# Reading a nanobody interface, swap by swap

The nanobody in this tutorial covers a patch of a nuclear transport factor 2 family protein where helices and loops, rich in acidic residues, meet the edge of a β-strand. All structures and outcomes are computed predictions, and none has been tested by experiment.

Target sequence: MTTEDVLDHHLDAFTGQDLDECLADYTDDSVIITNMGTFRGLDEIEDLFAGLFEEFSQDGSTIELDQKEIEGEYAYIVWHGETPDNDYEFCTDTFVVEDGAITQQTFAGKVEPKA

Starting binder: EVQLVESGGGLVQPGGSLRLSCAASGRTDIINVMAWYRQAPGKGRELVAGINDGGRINYADSVKGRFTISRDNAKNTLYLQMNSLRPEDTAVYYCVANTRDYDEDGDSKLLLRNYWGQGTLVTVSS

The predicted pose of the binder on its target:
């Protein structure tokens, strides 16, 4: 699988709210570093995505992709979105894909609570 | 825009059956996943079952073996066959669709928009 194939699968799994397929993109060695915390290994990554799925399943939630770049093993996205709980005003992820899996990922976002 | 209209809820005794329907209209060409969620009184919403555009199905553990989700793409209609109903299945059942619209021309692409129906009440009581 190419880097772009893995990214596209991951975006489809997330937006389709499919936790098992979303986690299939990671391994127990994977790390997600964010401006709000670091998640290491499948158990912590599962907890992260379970919370995100609960939020983004809400009525009216949106995600819009603003930019997608692929450079070798690196994938990069810029996106924004909205849920009843938060405005995701400007968000970016970088992914490092090795052997068909996301081994490292960063996330940074300007997230404004609504309540 | 996608509109979702549920039907088929009602009062049923424990052990009984009901079949829920959800008619989708509007931009049905961009629907990715359809799902049933439920919300019991005083509780949060929970996923019951989902089906994606490729036919992959998932069920909550609490309903496996009793509920069957299906989708008629020609009619843009989602179904939930509920058998062996229990008092804990009492809830408002919501049809949910998420959509994506992957335009290749590319200034912004809508990856996700969730739509919820108004809900249909299922009461399981003797």
């Amino acid at each position: 699988m190419t880097t772009e194939d893995v990214l596209d699968h991951h975006l489809d799994a997330f937006t389709g709210q499919d936790l098992d397929e979303c986690l299939a993109d990671y391994t127990d060695d994977s790390v997600i570093i964010t401006n709000m915390g670091t998640f290491r290994g499948l158990d912590e990554i599962e907890d992260l995505f379970a919370g995100l799925f609960e939020e983004f399943s809400q009525d009216g939630s949106t995600i819009e992709l603003d930019q997608k770049e692929i450079e070798g093993e690196y994938a990069y996205i810029v996106w924004h979105g909205e849920t009843p709980d938060n405005d995701y005003e400007f968000c970016t992820d970088t992914f490092v894909v090795e052997d068909g899996a996301i081994t490292q990922q960063t996330f940074a976002g300007k997230v404004e609570p609504k309540a | 825009e996608v509109q979702l209209v549920e039907s088929g809820g009602g009062l049923v005794q424990p052990g009984g059956s009901l079949r829920l329907s959800c008619a989708a209209s509007g931009r049905t060409d961009i629907i990715n996943v359809m799902a049933w969620y439920r919300q019991a009184p005083g509780k949060g919403r929970e996923l019951v079952a989902g089906i994606n555009d490729g036919g992959r199905i998932n069920y909550a553990d609490s309903v496996k073996g009793r509920f069957t989700i299906s989708r008629d793409n020609a009619k843009n209609t989602l179904y939930l066959q509920m058998n062996s109903l229990r008092p804990e299945d009492t809830a408002v059942y919501y049809c949910v669709a998420n959509t994506r619209d992957y335009d290749e021309d590319g200034d912004s692409k809508l990856l996700l928009r969730n739509y919820w129906g108004q809900g249909t009440l299922v009461t399981v009581s003797s």

Numbering runs sequentially along each chain, without an antibody scheme. The binder's CDR3 loop pairs backbone to backbone with target G60, S61, I63 and L65, while CDR1 and CDR2 reach target G16, D18 and E21. Every swap is in the binder and is made on the best design so far.

## Trial 1: S108T + K109L

In CDR3, S108 grazes target E64, L65 and D66, and K109 shares a backbone hydrogen bond with L65. Is S108T + K109L predicted to help or hurt?

Result: It hurts and is dropped. The variant has no reliable pose. Leucine could keep the backbone bond, so the contacts leave the loss unexplained.

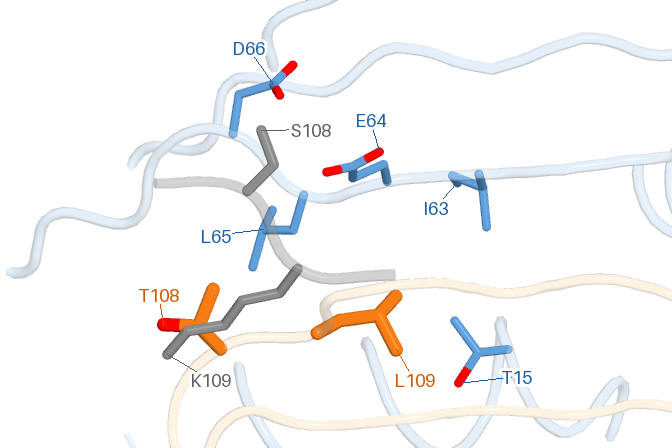
S108T + K109L near target T15 and I63 to D66, with old side chains gray, new ones orange and target residues blue. Here and below, any dashes link polar atoms that lie close in one sampled model; some don't hold up in repeat predictions, and the text doesn't count them.

## Trial 2: Y115N

Y115, in CDR3, only brushes target D59. What does Y115N do to predicted affinity?

Result: It raises it greatly, and the swap is kept. Asparagine makes equally little contact with D59, so the gain may be indirect, perhaps through loop shape.

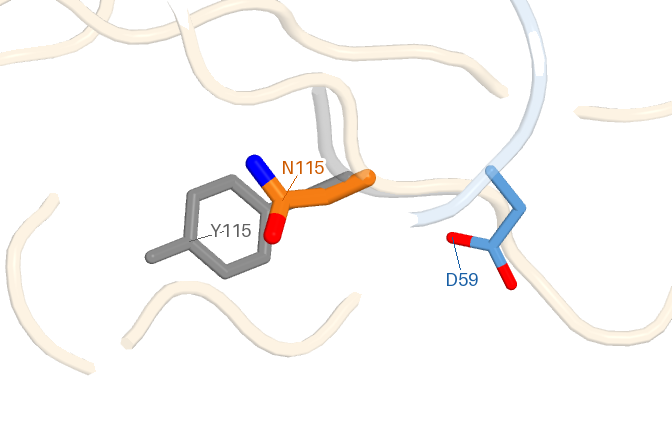
Y115N beside target D59.

## Trial 3: R100Y + Y102V

In CDR3, R100 forms a salt bridge with target D12 and a hydrogen bond with T15, while Y102 rests against target L65. Is R100Y + Y102V modelled as a stronger or weaker binder?

Result: Much weaker, with no dependable pose. Losing the charge pair, the aromatic packing or both could be responsible.

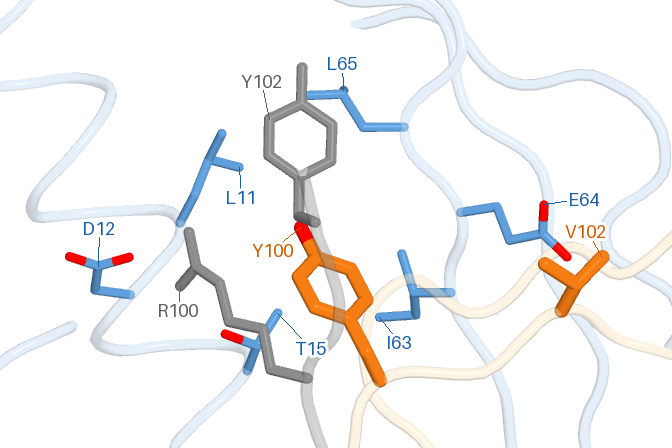
R100Y + Y102V overlaid on the earlier pose, near target D12, T15 and L65.

## Trial 4: L112G

L112, in CDR3, nestles against target T15, F56 and I63 and pairs with the I63 backbone. How would you evaluate the effect of L112G?

Result: Predicted affinity decreases sharply, and no convincing pose emerges. Glycine removes a hydrophobic side chain and loosens the backbone, probably undermining both packing and strand pairing.

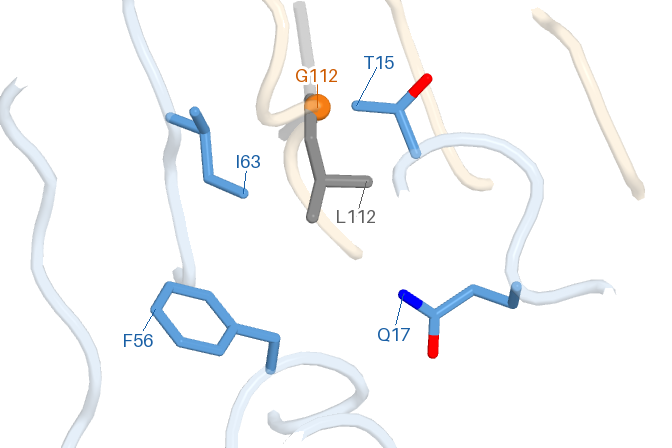
L112G overlaid on the earlier pose, near target T15, F56 and I63.

## Trial 5: R100N + L112K

Binder R100 pairs with target D12, and binder L112 sits against target T15, F56 and I63. Does R100N + L112K help or hurt predicted binding?

Result: It hurts badly, leaving the pose uncertain. Asparagine cannot form the salt bridge, and lysine brings charge to a largely nonpolar spot. Either might be enough.

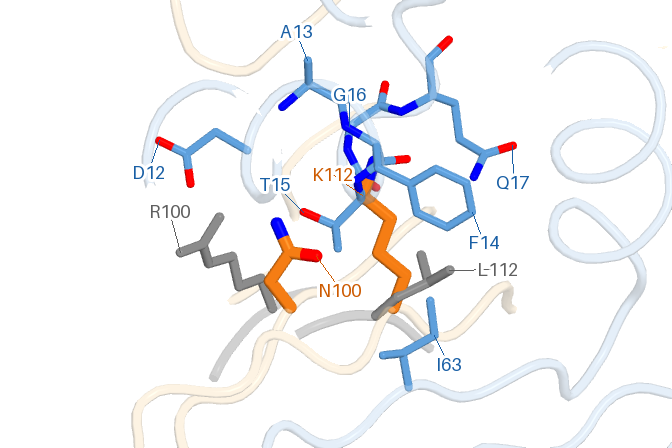
R100N + L112K overlaid on the earlier pose, near target D12, T15 and I63.

## Trial 6: N58R

Binder N58, in CDR2, has no lasting contact with the target. What does N58R do to computed affinity?

Result: It raises it, and N58R joins Y115N. The arginine hydrogen-bonds to the backbone of target Q17 and lies against D18. Its reach and positive charge plausibly suit this acidic loop.

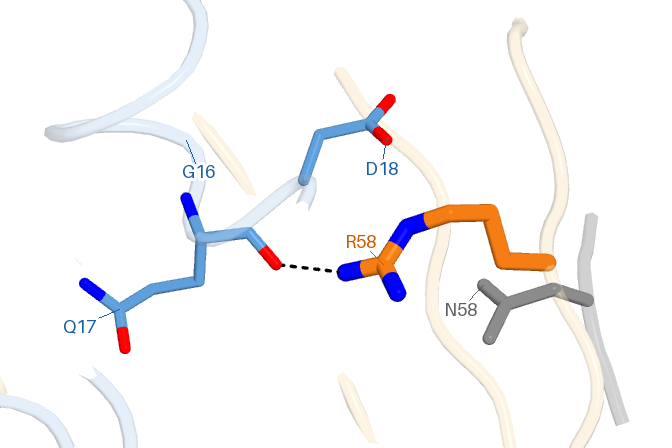
N58R beside target G16, Q17 and D18.

## Trial 7: E104D + L111Q

In CDR3, E104 forms a salt bridge with target K68 but sits near the like-charged target E4. Binder L111 lies against target T15, I63 and L65 and pairs with the I63 backbone. Is E104D + L111Q expected to bind more strongly or more weakly?

Result: Far more weakly, without a trustworthy pose. Polar glutamine may suit the hydrophobic strand poorly, and the shorter aspartate may miss K68.

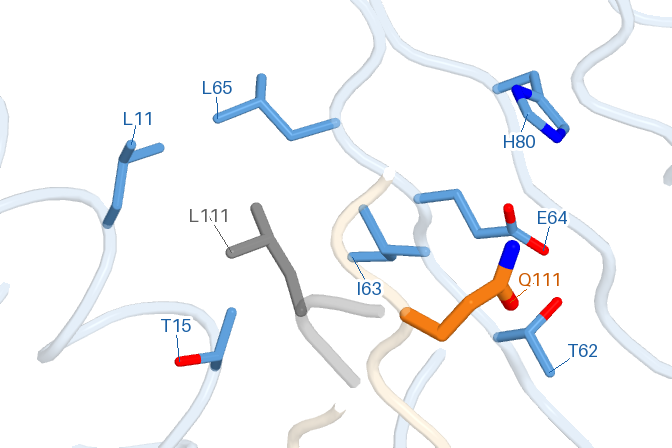
L111Q overlaid on the earlier pose, near target T15, I63 and L65.

## Trial 8: R100W + R113H

Binder R100 supplies the salt bridge to target D12, and R113, also in CDR3, leans on target T62. How does R100W + R113H affect affinity?

Result: Predicted affinity decreases steeply, and the binder cannot be placed with confidence. Losing the salt bridge is a plausible cause, though R113H may contribute.

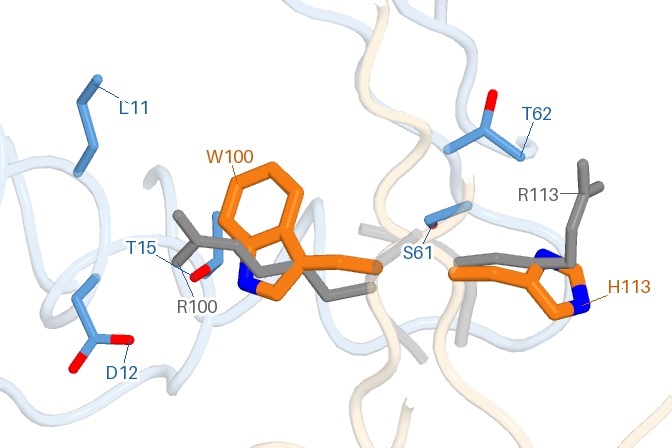
R100W + R113H near target D12, T15 and T62.

## Trial 9: N32F

N32, in CDR1, skims target T15 and G16. Does N32F help or hurt modelled binding?

Result: Neither, so N32 stays. Phenylalanine settles against target D12, T15 and G16. Binder R100 gains packing with target T15, while binder L111 trades its packing there for a backbone hydrogen bond. These shifts may cancel out.

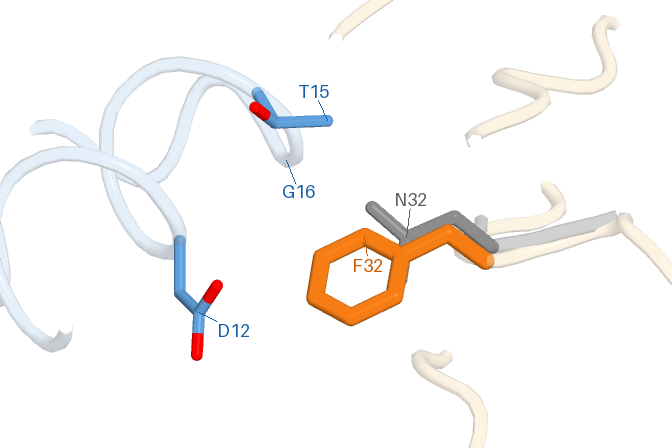
N32F beside target D12, T15 and G16.

## Trial 10: R58L + N114T

Binder R58 contacts target Q17 and D18. N114, in CDR3, hydrogen-bonds to the backbone of target F56, touches S57 and pairs with the G60 and S61 backbones. What does R58L + N114T do to predicted affinity?

Result: It raises it, and both swaps carry forward. L58 makes no stable contact, and binder Y37 loses touch with target S57. T114 keeps asparagine's contacts and adds packing against target Q58, making it the likelier contributor, although this pair cannot establish that.

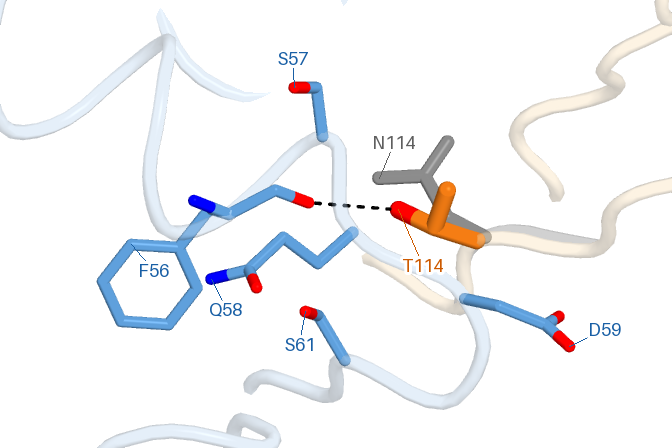
N114T near target F56, S57, Q58 and S61.

## Trial 11: L111Y + T114V

Binder L111 now rests on target I63 and L65, and binder T114 hydrogen-bonds to the target F56 backbone. Is L111Y + T114V predicted to be stronger or weaker than the best design so far?

Result: Much weaker. Y111 reaches target L11, D12 and T15 but leaves L65, while V114 loses the F56 bond. Binder Y102 and E104 also lose their holds on target L65 and K68. These losses apparently outweigh new packing, including that of binder Y37 and R56.

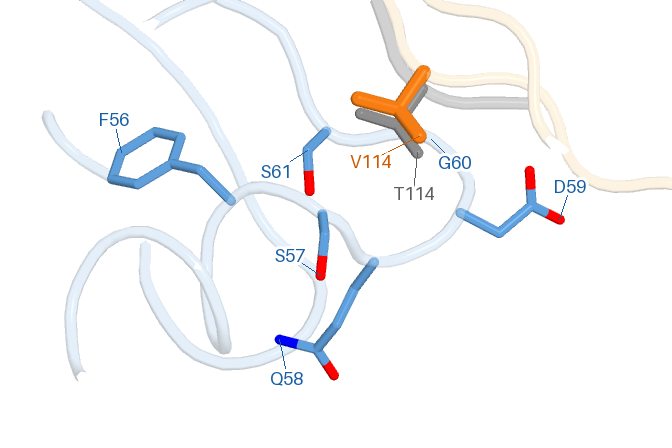
T114V beside target F56 to S61.

## Trial 12: N98D + T114V

N98, in CDR3, lightly touches target T15 and Q17, while binder T114 bonds to target F56 and lies against S57 and Q58. What is the effect of N98D + T114V?

Result: Computed affinity decreases greatly, with no reliable pose. Valine lacks threonine's hydroxyl, and aspartate adds negative charge near an acidic surface. Either could matter.

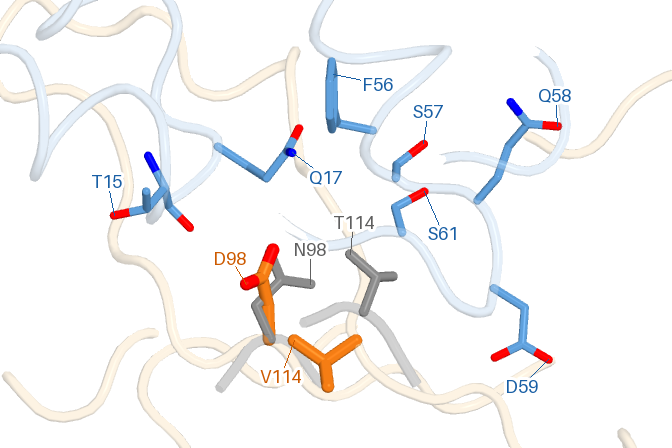
N98D + T114V overlaid on the earlier pose, near target T15, Q17, F56 and S57.

## Trial 13: T114N

Binder T114 touches target S57 and Q58 alongside its hydrogen bonds. Does restoring asparagine alone help or hurt predicted binding?

Result: It hurts greatly. The hydrogen bonds survive, but the packing against target Q58 disappears. This isolates threonine's advantage when binder L58 is present. Its branched side chain may fit more snugly or steady the backbone.

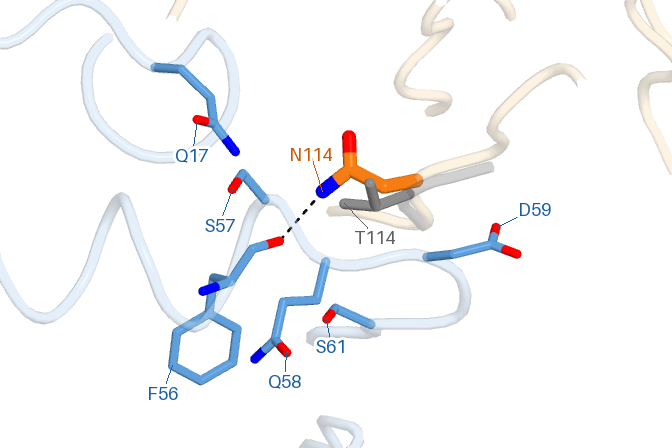
T114N near target F56, S57 and Q58.

## Trial 14: N32Y + T114N

Binder N32 grazes target T15 and G16, and binder T114 engages target F56, S57 and Q58. What does N32Y + T114N do to expected affinity?

Result: It lowers it sharply, and no clear pose remains. T114N was already costly alone, so tyrosine's own effect is unknown, beyond failing to rescue it.

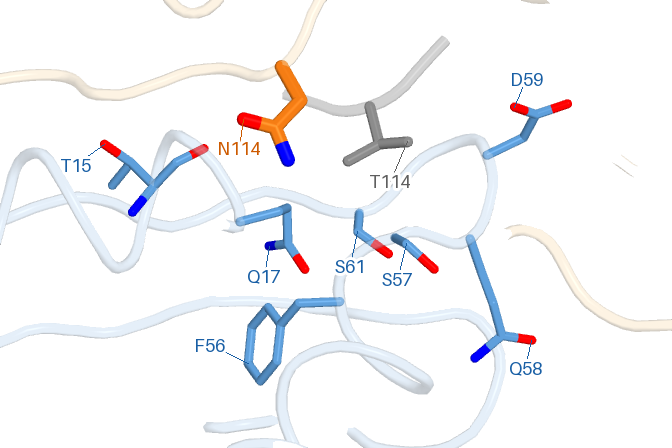
T114N with target T15, Q17 and F56 to D59.

## Trial 15: R56K + R100K

Binder R56, in CDR2, lies against target D18 and forms a salt bridge with it, while binder R100 bridges to target D12. Is R56K + R100K a stronger or weaker binder in the prediction?

Result: Neither; it is about on par, and the arginines stay. Both lysines keep the salt bridges, although packing is lost at target D18 and between binder L112 and target T15. Positive charge seems to matter more here than exact shape.

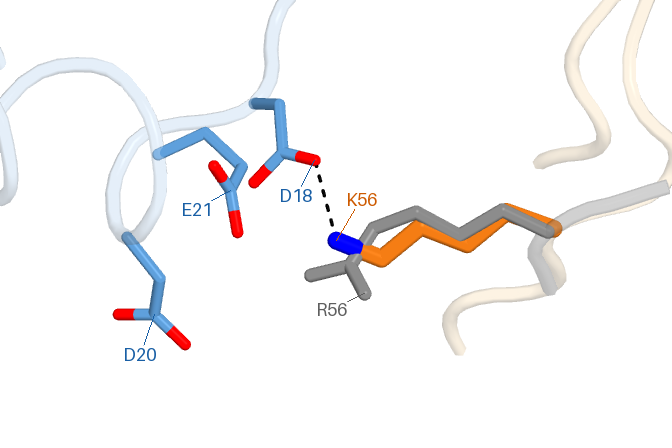
R56K near target D18, D20 and E21.

## The final design: N58L + N114T + Y115N

The best design overall comes from trial 10 and is predicted to bind far better than the start.

Final binder: EVQLVESGGGLVQPGGSLRLSCAASGRTDIINVMAWYRQAPGKGRELVAGINDGGRILYADSVKGRFTISRDNAKNTLYLQMNSLRPEDTAVYYCVANTRDYDEDGDSKLLLRTNWGQGTLVTVSS

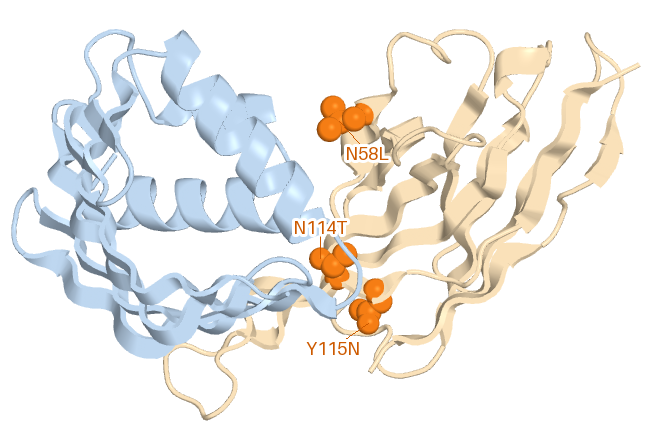
The whole final complex, with the target pale blue, the binder pale orange and side chains that differ from the start as orange spheres.

## What this target wants from a binder

The predictions favor a CDR3 whose positions 109, 111, 112 and 114 pair with the target strand's backbone. Binder L111, L112 and Y102 cover the hydrophobic target residues F56, I63 and L65, with the clearest evidence for L112. At binder position 114, threonine is favored, offering both a hydrogen bond and close packing. At 115, asparagine is strongly preferred to tyrosine, for reasons the contacts do not reveal.

Binder positions 56 and 100 suit arginine or lysine, facing target D18 and D12. Binder position 32 tolerates phenylalanine without gain. At binder position 58, arginine improves on asparagine, while leucine has no demonstrated benefit of its own.

The predictions argue against glycine at binder position 112 and a return to asparagine at 114. Paired swaps suggest, less firmly, avoiding neutral residues at 100, glutamine or tyrosine at 111, lysine at 112 and valine at 114.